The target was a bacterial SMI1 / KNR4 family protein.

Target sequence: MELTKAEIKLLRKAYSVMADTHRKYHPESEKDISEFENKFEPIPSEYRYLLKEFGGCHFVDPWIFTLEELGCEYPAFIANCTDDEENNISNNTVFPIGGLGDGSLVCILKETDKIVVLPHDVYVTSVDDLEIIAESFKELVFALAEQGIELDNQIK

Starting minibinder: MRRYGRGKRYTWKEVLEIAEELLAEFPEETADEIRREALREALLRGWPSWQIIERFVELVEEER

The predicted pose of the binder on its target:
């Protein structure tokens, strides 16, 4: 993820608001990231960058998992992947990165890098049918950062 | 009064629009107080969008 100085400043501002309310949102260590990747699979590069330089992100929804949250949510996602040949929704096609307040997962679609919703309560078997909520991980992150800054401005 | 569902997904824009509809009957000073209280709690607790709306409904009902 390539960021301008202005974009870095915006993210720092958003994370400063979040850090005042949640102590779990912090840069992750390279060691911990590498341990996850050795156990499971490489984290998509833009998400890896966010975890390393900033951490997870949670204002309202959607939220982006911290590495600790991902460590719980990723195995659960894998355990729920079916061996059904009609279902192409698996760790081969998506990577879970966050959640929504209705219990759905937010994922990176590996083929396109778009951000999609994996519904918790409807049977969806094709990645082509998943709702797209952002065109990239970077787009999602900055939408969340602006949401958090706006929320903080409303409460001052 | 509209029905708002627990566990339903709302965009941030939808949350703000619903909140302003709920607050429309109150003087601006009262609406500001309710808005700040609900949104402060939401930020502090990391609430999902549907839970923020529930809090607005609670505060509006208390003010009535």
């Amino acid at each position: 993820m390539e960021l301008t100085k202005a974009e870095i400043k915006l993210l720092r501002k958003a994370y400063s608001v979040m850090a005042d309310t949640h102590r779990k949102y912090h840069p992750e260590s390279e060691k911990d990231i590498s341990e996850f990747e050795n156990k499971f699979e490489p984290i998509p590069s833009e998400y890896r960058y966010l975890l390393k330089e900033f951490g997870g992100c949670h204002f309202v929804d959607p939220w982006i998992f911290t590495l600790e949250e991902l460590g719980c949510e990723y195995p659960a996602f894998i355990a729920n992947c079916t061996d059904d040949e009609e279902n192409n929704i698996s760790n081969n096609t998506v990577f879970p990165i966050g959640g929504l307040g209705d219990g759905s997962l937010v994922c990176i679609l590996k083929e396109t890098d778009k951000i999609v919703v994996l519904p918790h309560d409807v049977y969806v078997t094709s990645v082509d049918d998943l709702e797209i909520i952002a065109e990239s991980f970077k787009e999602l992150v900055f939408a969340l950062a602006e949401q958090g800054i706006e929320l903080d401005n409303q409460i001052k | 009064m509209r029905r708002y569902g627990r566990g339903k997904r709302y965009t941030w824009k939808e949350v703000l629009e619903i909140a302003e509809e709920l607050l429309a009957e109150f003087p601006e000073e009262t609406a500001d107080e309710i808005r700040r209280e609900a949104l402060r709690e939401a930020l502090l607790r990391g609430w999902p969008s549907w839970q923020i709306i529930e809090r607005f409904v609670e505060l509006v009902e208390e003010e009535r």

All structures and effects on binding here were computed, not measured, with each verdict resting on how a prediction model rated the interface.

## Round 1: Lys8 and Arg36

The binder's lysine 8 went to alanine and arginine 36 to lysine. The predicted effect was positive, and the pair became the running best. Loop position 8 had no stable target contact before or after, while position 36, in helix 2, stayed against the target's Ile155. The contacts left the gain unexplained.

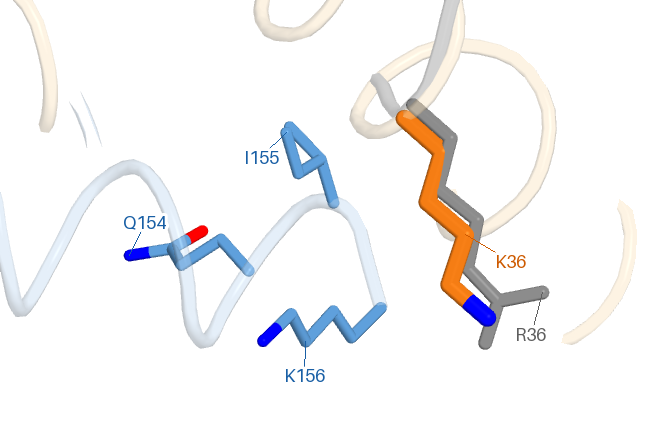
Arginine 36 to lysine near target Gln154, Ile155 and Lys156, with the old side chain gray, the new one orange and target residues blue. Here and below, any dashes link polar atoms that lie close in one sampled model; some don't hold up in repeat predictions, and the text doesn't count them.

## Round 2: Gly5 and Leu43

Changing glycine 5 to glutamate and leucine 43 to lysine had a negative predicted effect, so neither was kept. Gly5 had made no lasting contact, but Leu43, in helix 2, had nestled against the target's Val17, Thr21 and Leu151. The variant could not be placed confidently, and neither mutation could be blamed alone.

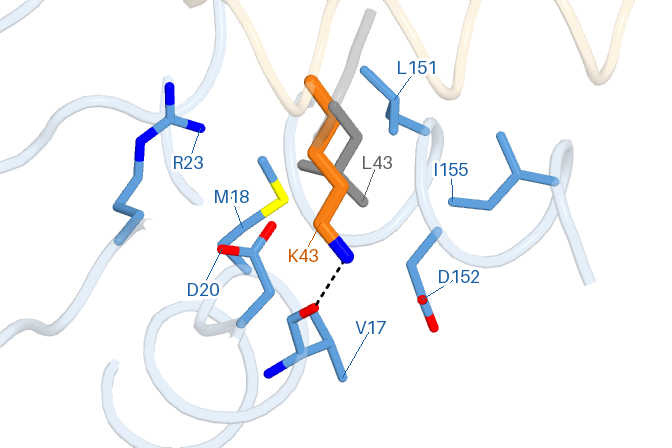
Leucine 43 to lysine, with target Val17, Leu151 and Asp152.

## Round 3: Trp47

For tryptophan 47 to valine, the predicted effect was strongly negative, and tryptophan stayed. This loop residue had only grazed the target's Phe59, Val60 and Asp61, yet no reliable complex emerged with valine. Its large ring may have supported the binder's own loop shape.

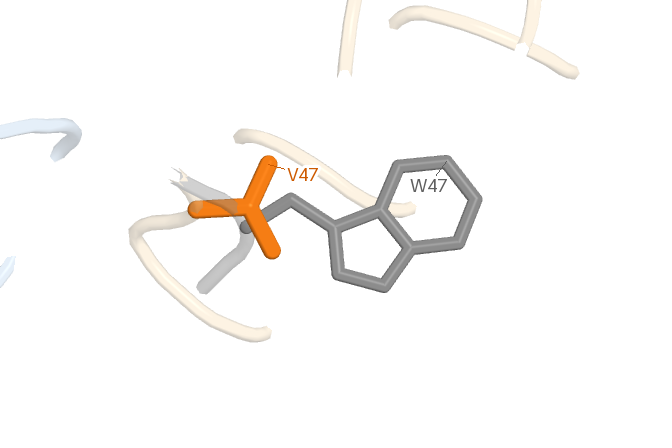
Tryptophan 47 to valine, with no target residue near enough to draw.

## Round 4: Gly5 and Trp12

Glycine 5 to glutamate returned alongside tryptophan 12 to leucine. Both joined the running best on a positive predicted effect. In helix 1, Leu12 gave up tryptophan's hydrogen bond to the target's Glu150 but lay against Gln147, Glu150 and Leu151. The binder's Leu16 and Leu39 newly reached target Gln154 and Ile155, respectively. Perhaps the smaller side chain let the helices settle closer, though Glu5, still off the interface, could have contributed.

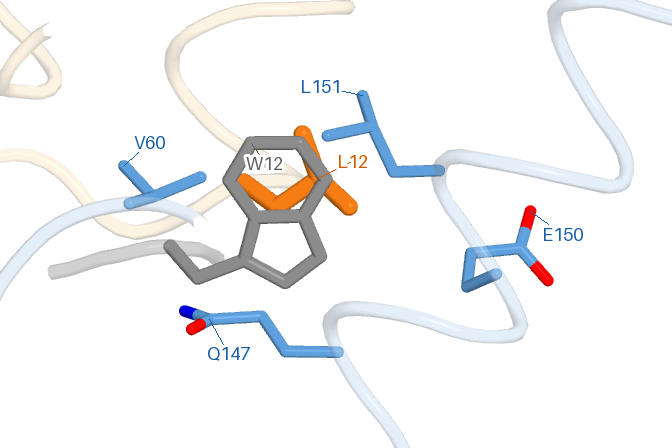
Tryptophan 12 to leucine beside target Val60, Gln147, Glu150 and Leu151.

## Round 5: Leu44 and Pro48

Leucine 44 to serine with proline 48 to leucine was negative in the prediction and was dropped. Ser44 traded packing on the target's Thr21 for a backbone hydrogen bond with His22, and Leu48 spread across target Asp61, Pro62, Trp63 and Leu100. Meanwhile, the binder's Lys36 lost its packing on target Ile155 and Arg40 its hydrogen bond there, suggesting that helix 2 had shifted.

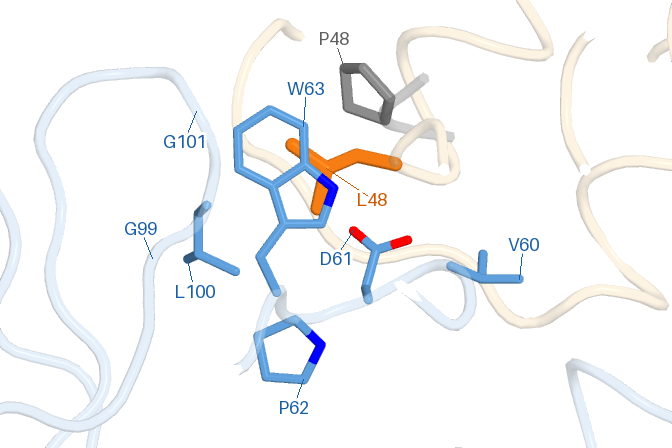
Proline 48 to leucine among target Asp61, Pro62, Trp63 and Leu100.

## Round 6: Leu39

Mutating leucine 39 to methionine had a large negative predicted effect, leaving the running best unchanged. From helix 2, leucine had touched the target's Leu151, Gln154 and Ile155, whereas methionine gave no trustworthy arrangement. Both are hydrophobic, so leucine's branched shape probably mattered.

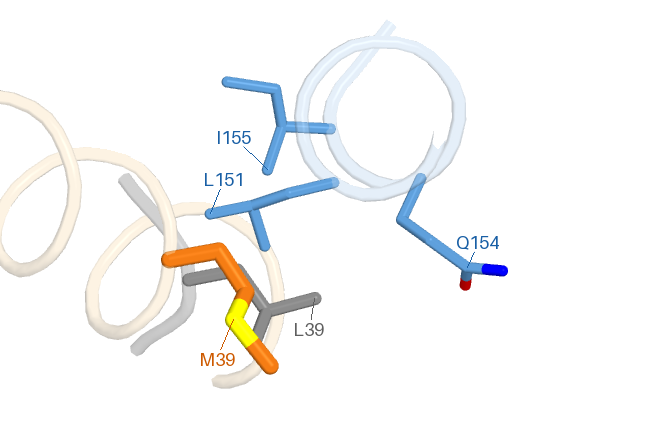
Leucine 39 to methionine facing target Leu151, Gln154 and Ile155.

## Round 7: Glu5 and Lys36

Next came glutamate 5 to arginine and lysine 36 to arginine. The predicted effect was negative, and both were discarded. Position 5 still made no stable contact. Arg36 stayed on the target's Ile155 and added a hydrogen bond to the backbone of neighboring Lys156, but the binder's Arg40 lost its bond to Ile155, possibly a poor trade.

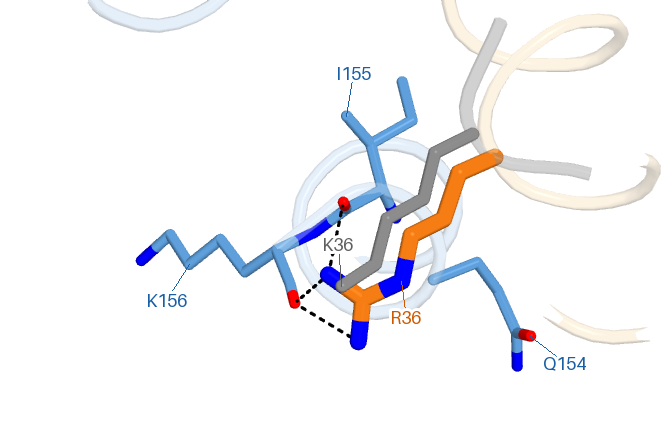
Lysine 36 to arginine beside target Gln154, Ile155 and Lys156.

## Round 8: Tyr10 and Gly46

Tyrosine 10 to asparagine and glycine 46 to glutamine together had a roughly neutral predicted effect and were not retained. Position 10 remained at the fringe of the interface. Gln46 lay against the target's His22, Tyr25 and His58, hydrogen bonding to the latter two, while the binder's Leu39 slipped off target Ile155. Gains and losses may have canceled.

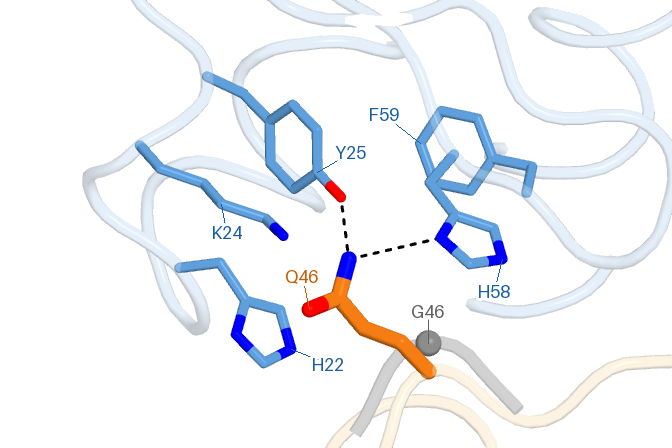
Glycine 46 to glutamine near target His22, Tyr25 and His58.

## Round 9: Leu43

Leucine 43 to lysine was tried alone. This time the predicted effect was positive, and it entered the running best. Lysine kept leucine's contacts with the target's Leu151 and Ile155, touched Met18, hydrogen bonded to the Val17 backbone and formed a salt bridge with Asp152. A greasy stem with a charged tip plausibly suited this hydrophobic patch with an acidic edge.

This design differed from the round 2 variant only in having Leu12 for Trp12, so lysine's value apparently depended on that position.

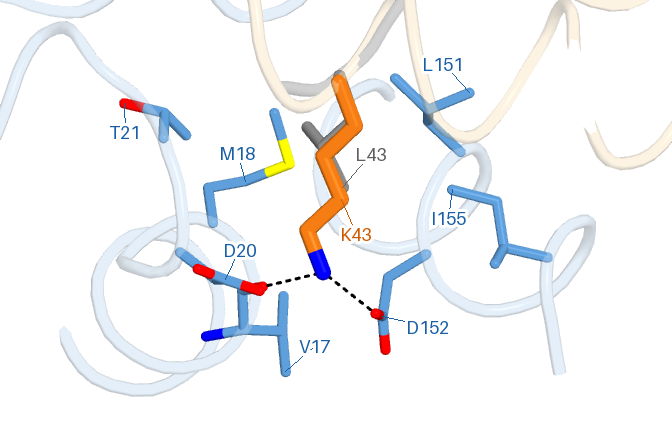
Leucine 43 to lysine among target Val17, Met18, Leu151, Asp152 and Ile155.

## Round 10: Lys43 and Pro48

With lysine 43 to arginine and proline 48 to lysine, the predicted effect was sharply negative, and neither survived. Arg43 formed salt bridges with the target's Asp20 and Asp152 but lost Val17 and Met18. Lys48 bonded to the backbone of target Leu100, while the binder's Trp50 lost its own bond there. Either disruption could have outweighed the added salt bridge.

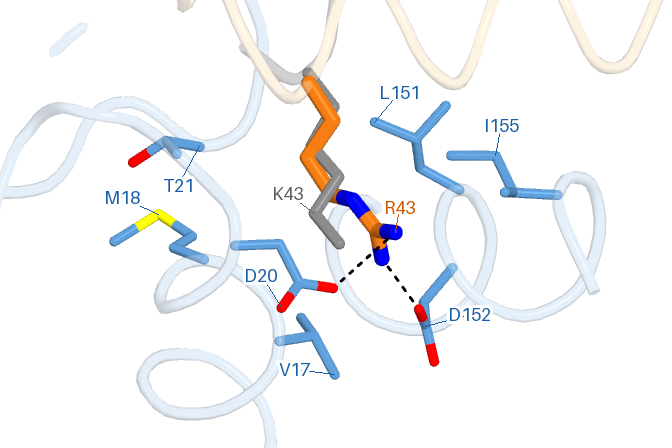
Lysine 43 to arginine with target Val17, Met18, Asp20 and Asp152.

## Round 11: Arg35

Arginine 35 to asparagine was essentially neutral in the prediction, so the running best stood. Neither side chain engaged the target steadily from this spot in helix 2, consistent with the result.

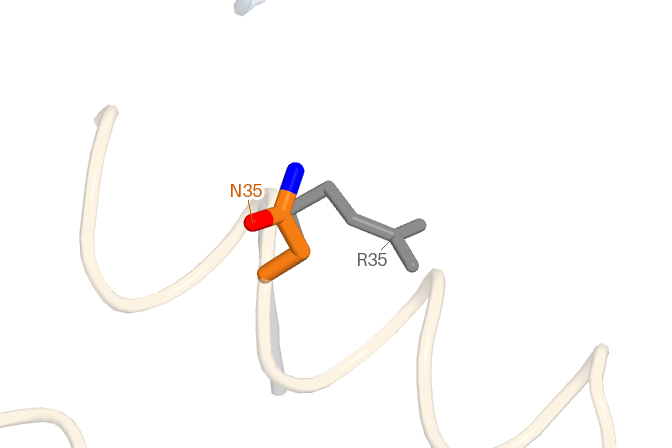
Arginine 35 to asparagine, with no target residue within drawing range.

## Round 12: Arg40

Switching arginine 40 to phenylalanine produced a strongly negative predicted effect, and arginine remained. Both rested on the target's Ile155, but with phenylalanine the binder's Lys43 lost target Met18, Leu44 its backbone bond with target His22, and Arg9 its contact with target Leu100. The rigid ring may have nudged the whole binder out of position.

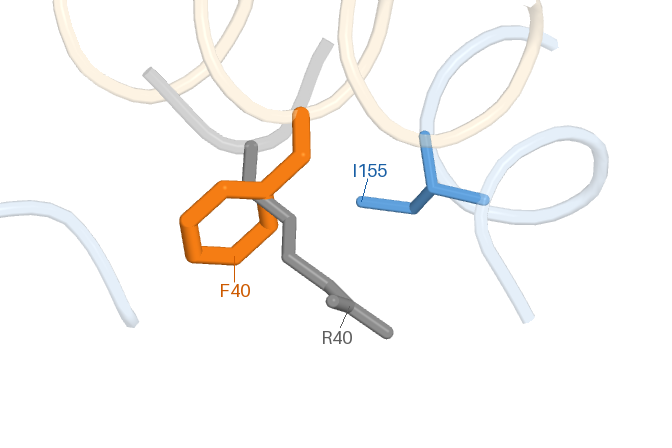
Arginine 40 to phenylalanine next to target Ile155.

## Round 13: Arg9 and Lys36

Arginine 9 to methionine was paired with lysine 36 to tyrosine. Their predicted effect was positive, making a new running best. Met9 surrendered a salt bridge with the target's Glu131 but kept Leu100 and Ile133 and added Asp61 and Pro62. Tyr36 stayed on target Ile155 without lysine's hydrogen bonds to the nearby backbone. Both mutations exchanged polar bonds for less polar side chains, which may have suited these largely hydrophobic spots, but neither was tested alone.

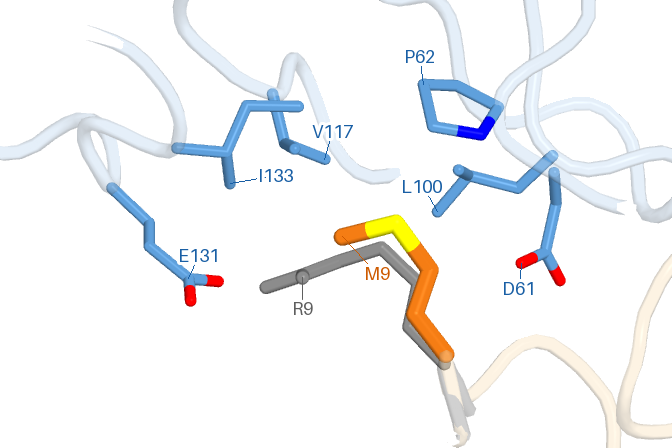
Arginine 9 to methionine near target Asp61, Pro62, Leu100, Glu131 and Ile133.

## Round 14: Ala8 and Lys43

Alanine 8 to lysine plus lysine 43 to arginine had a heavily negative predicted effect, and the pair was set aside. Ala8 had merely brushed the target's Asp61, whereas Lys43 had linked target Val17 and Asp152. No dependable complex was available to inspect. Arg43 was the likelier cause, given round 10, although it was never isolated.

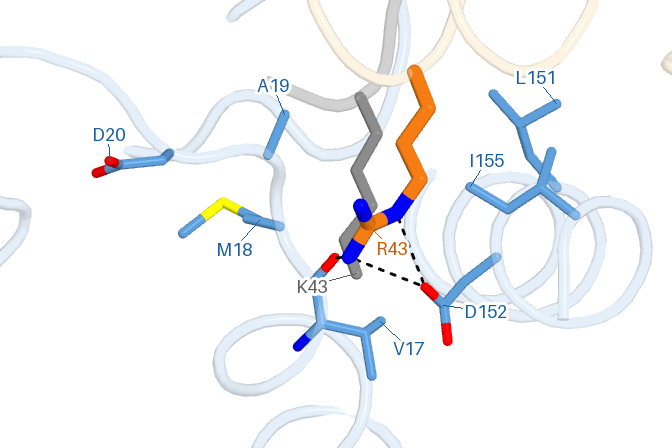
Lysine 43 to arginine alongside target Val17, Met18, Leu151 and Asp152.

## Round 15: Arg35 and Leu39

The predicted effect of arginine 35 to asparagine with leucine 39 to methionine was negative, and the running best held. Position 35 stayed clear of the interface. Met39 kept the target's Leu151 but lost Ile155, again suggesting a poorer fit than leucine's.

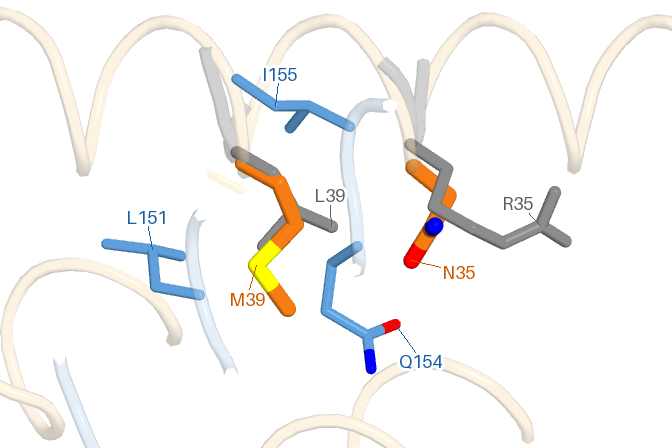
Leucine 39 to methionine and arginine 35 to asparagine, with target Leu151, Gln154 and Ile155.

## Round 16: Leu39

Leucine 39 to methionine was then made by itself. The predicted effect was strongly negative, so leucine stayed. Where Leu39 had spanned the target's Leu151 and Ile155, the variant found no convincing placement. The contacts did not reveal why the penalty had been milder with Asn35.

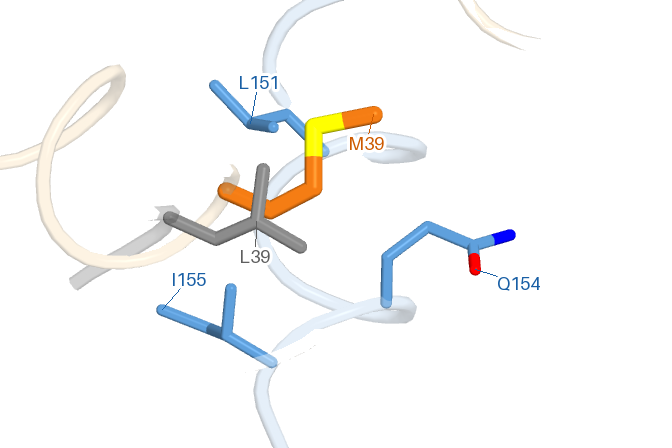
Leucine 39 to methionine opposite target Leu151, Gln154 and Ile155.

## What the predictions favored

The best design came from round 13, with a confident predicted interface that ranked far above the starting one. Its mutations left it with Glu5, Ala8, Met9, Leu12, Tyr36 and Lys43.

Final sequence: MRRYERGAMYTLKEVLEIAEELLAEFPEETADEIRYEALREAKLRGWPSWQIIERFVELVEEER

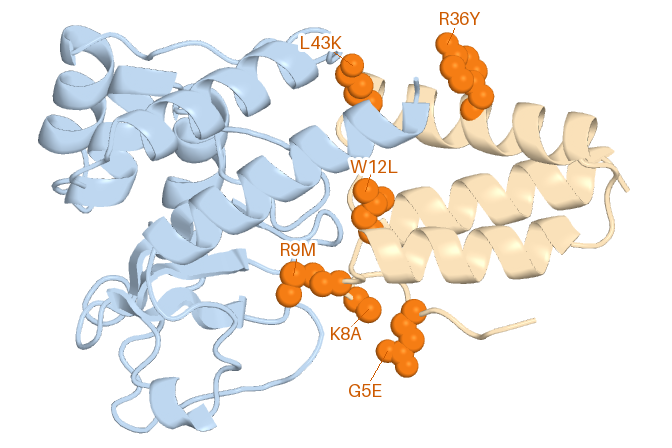
The final complex, with the target pale blue, the binder pale orange and side chains that differ from the start as orange spheres.

The predictions favored close hydrophobic packing along the target helix running through Glu150, Leu151, Gln154 and Ile155. Binder leucines at 12, 16 and 39 supplied it, along with Tyr36. With Leu12 present, position 43 did best as lysine, which packed there while reaching target Asp152 and the Val17 backbone.

On the target's loops, the binder's Met9 covered Pro62, Leu100 and Ile133. Binder Pro48 and Ser49 met target Asp61, Trp50 lay on target Gly101 and Asp102, and the backbones of Leu44 and Gly46 bonded to target His22 and Trp63. Leu16, Ser49 and Trp50 were never varied, so their preferences remained open.

The clearest things to avoid were methionine at 39, phenylalanine at 40 and valine in place of Trp47, with arginine at 43 also suspect. Extra hydrogen bonds or salt bridges did not by themselves improve predicted binding, which seemed to depend more on side chains that fitted without unsettling the rest of the interface.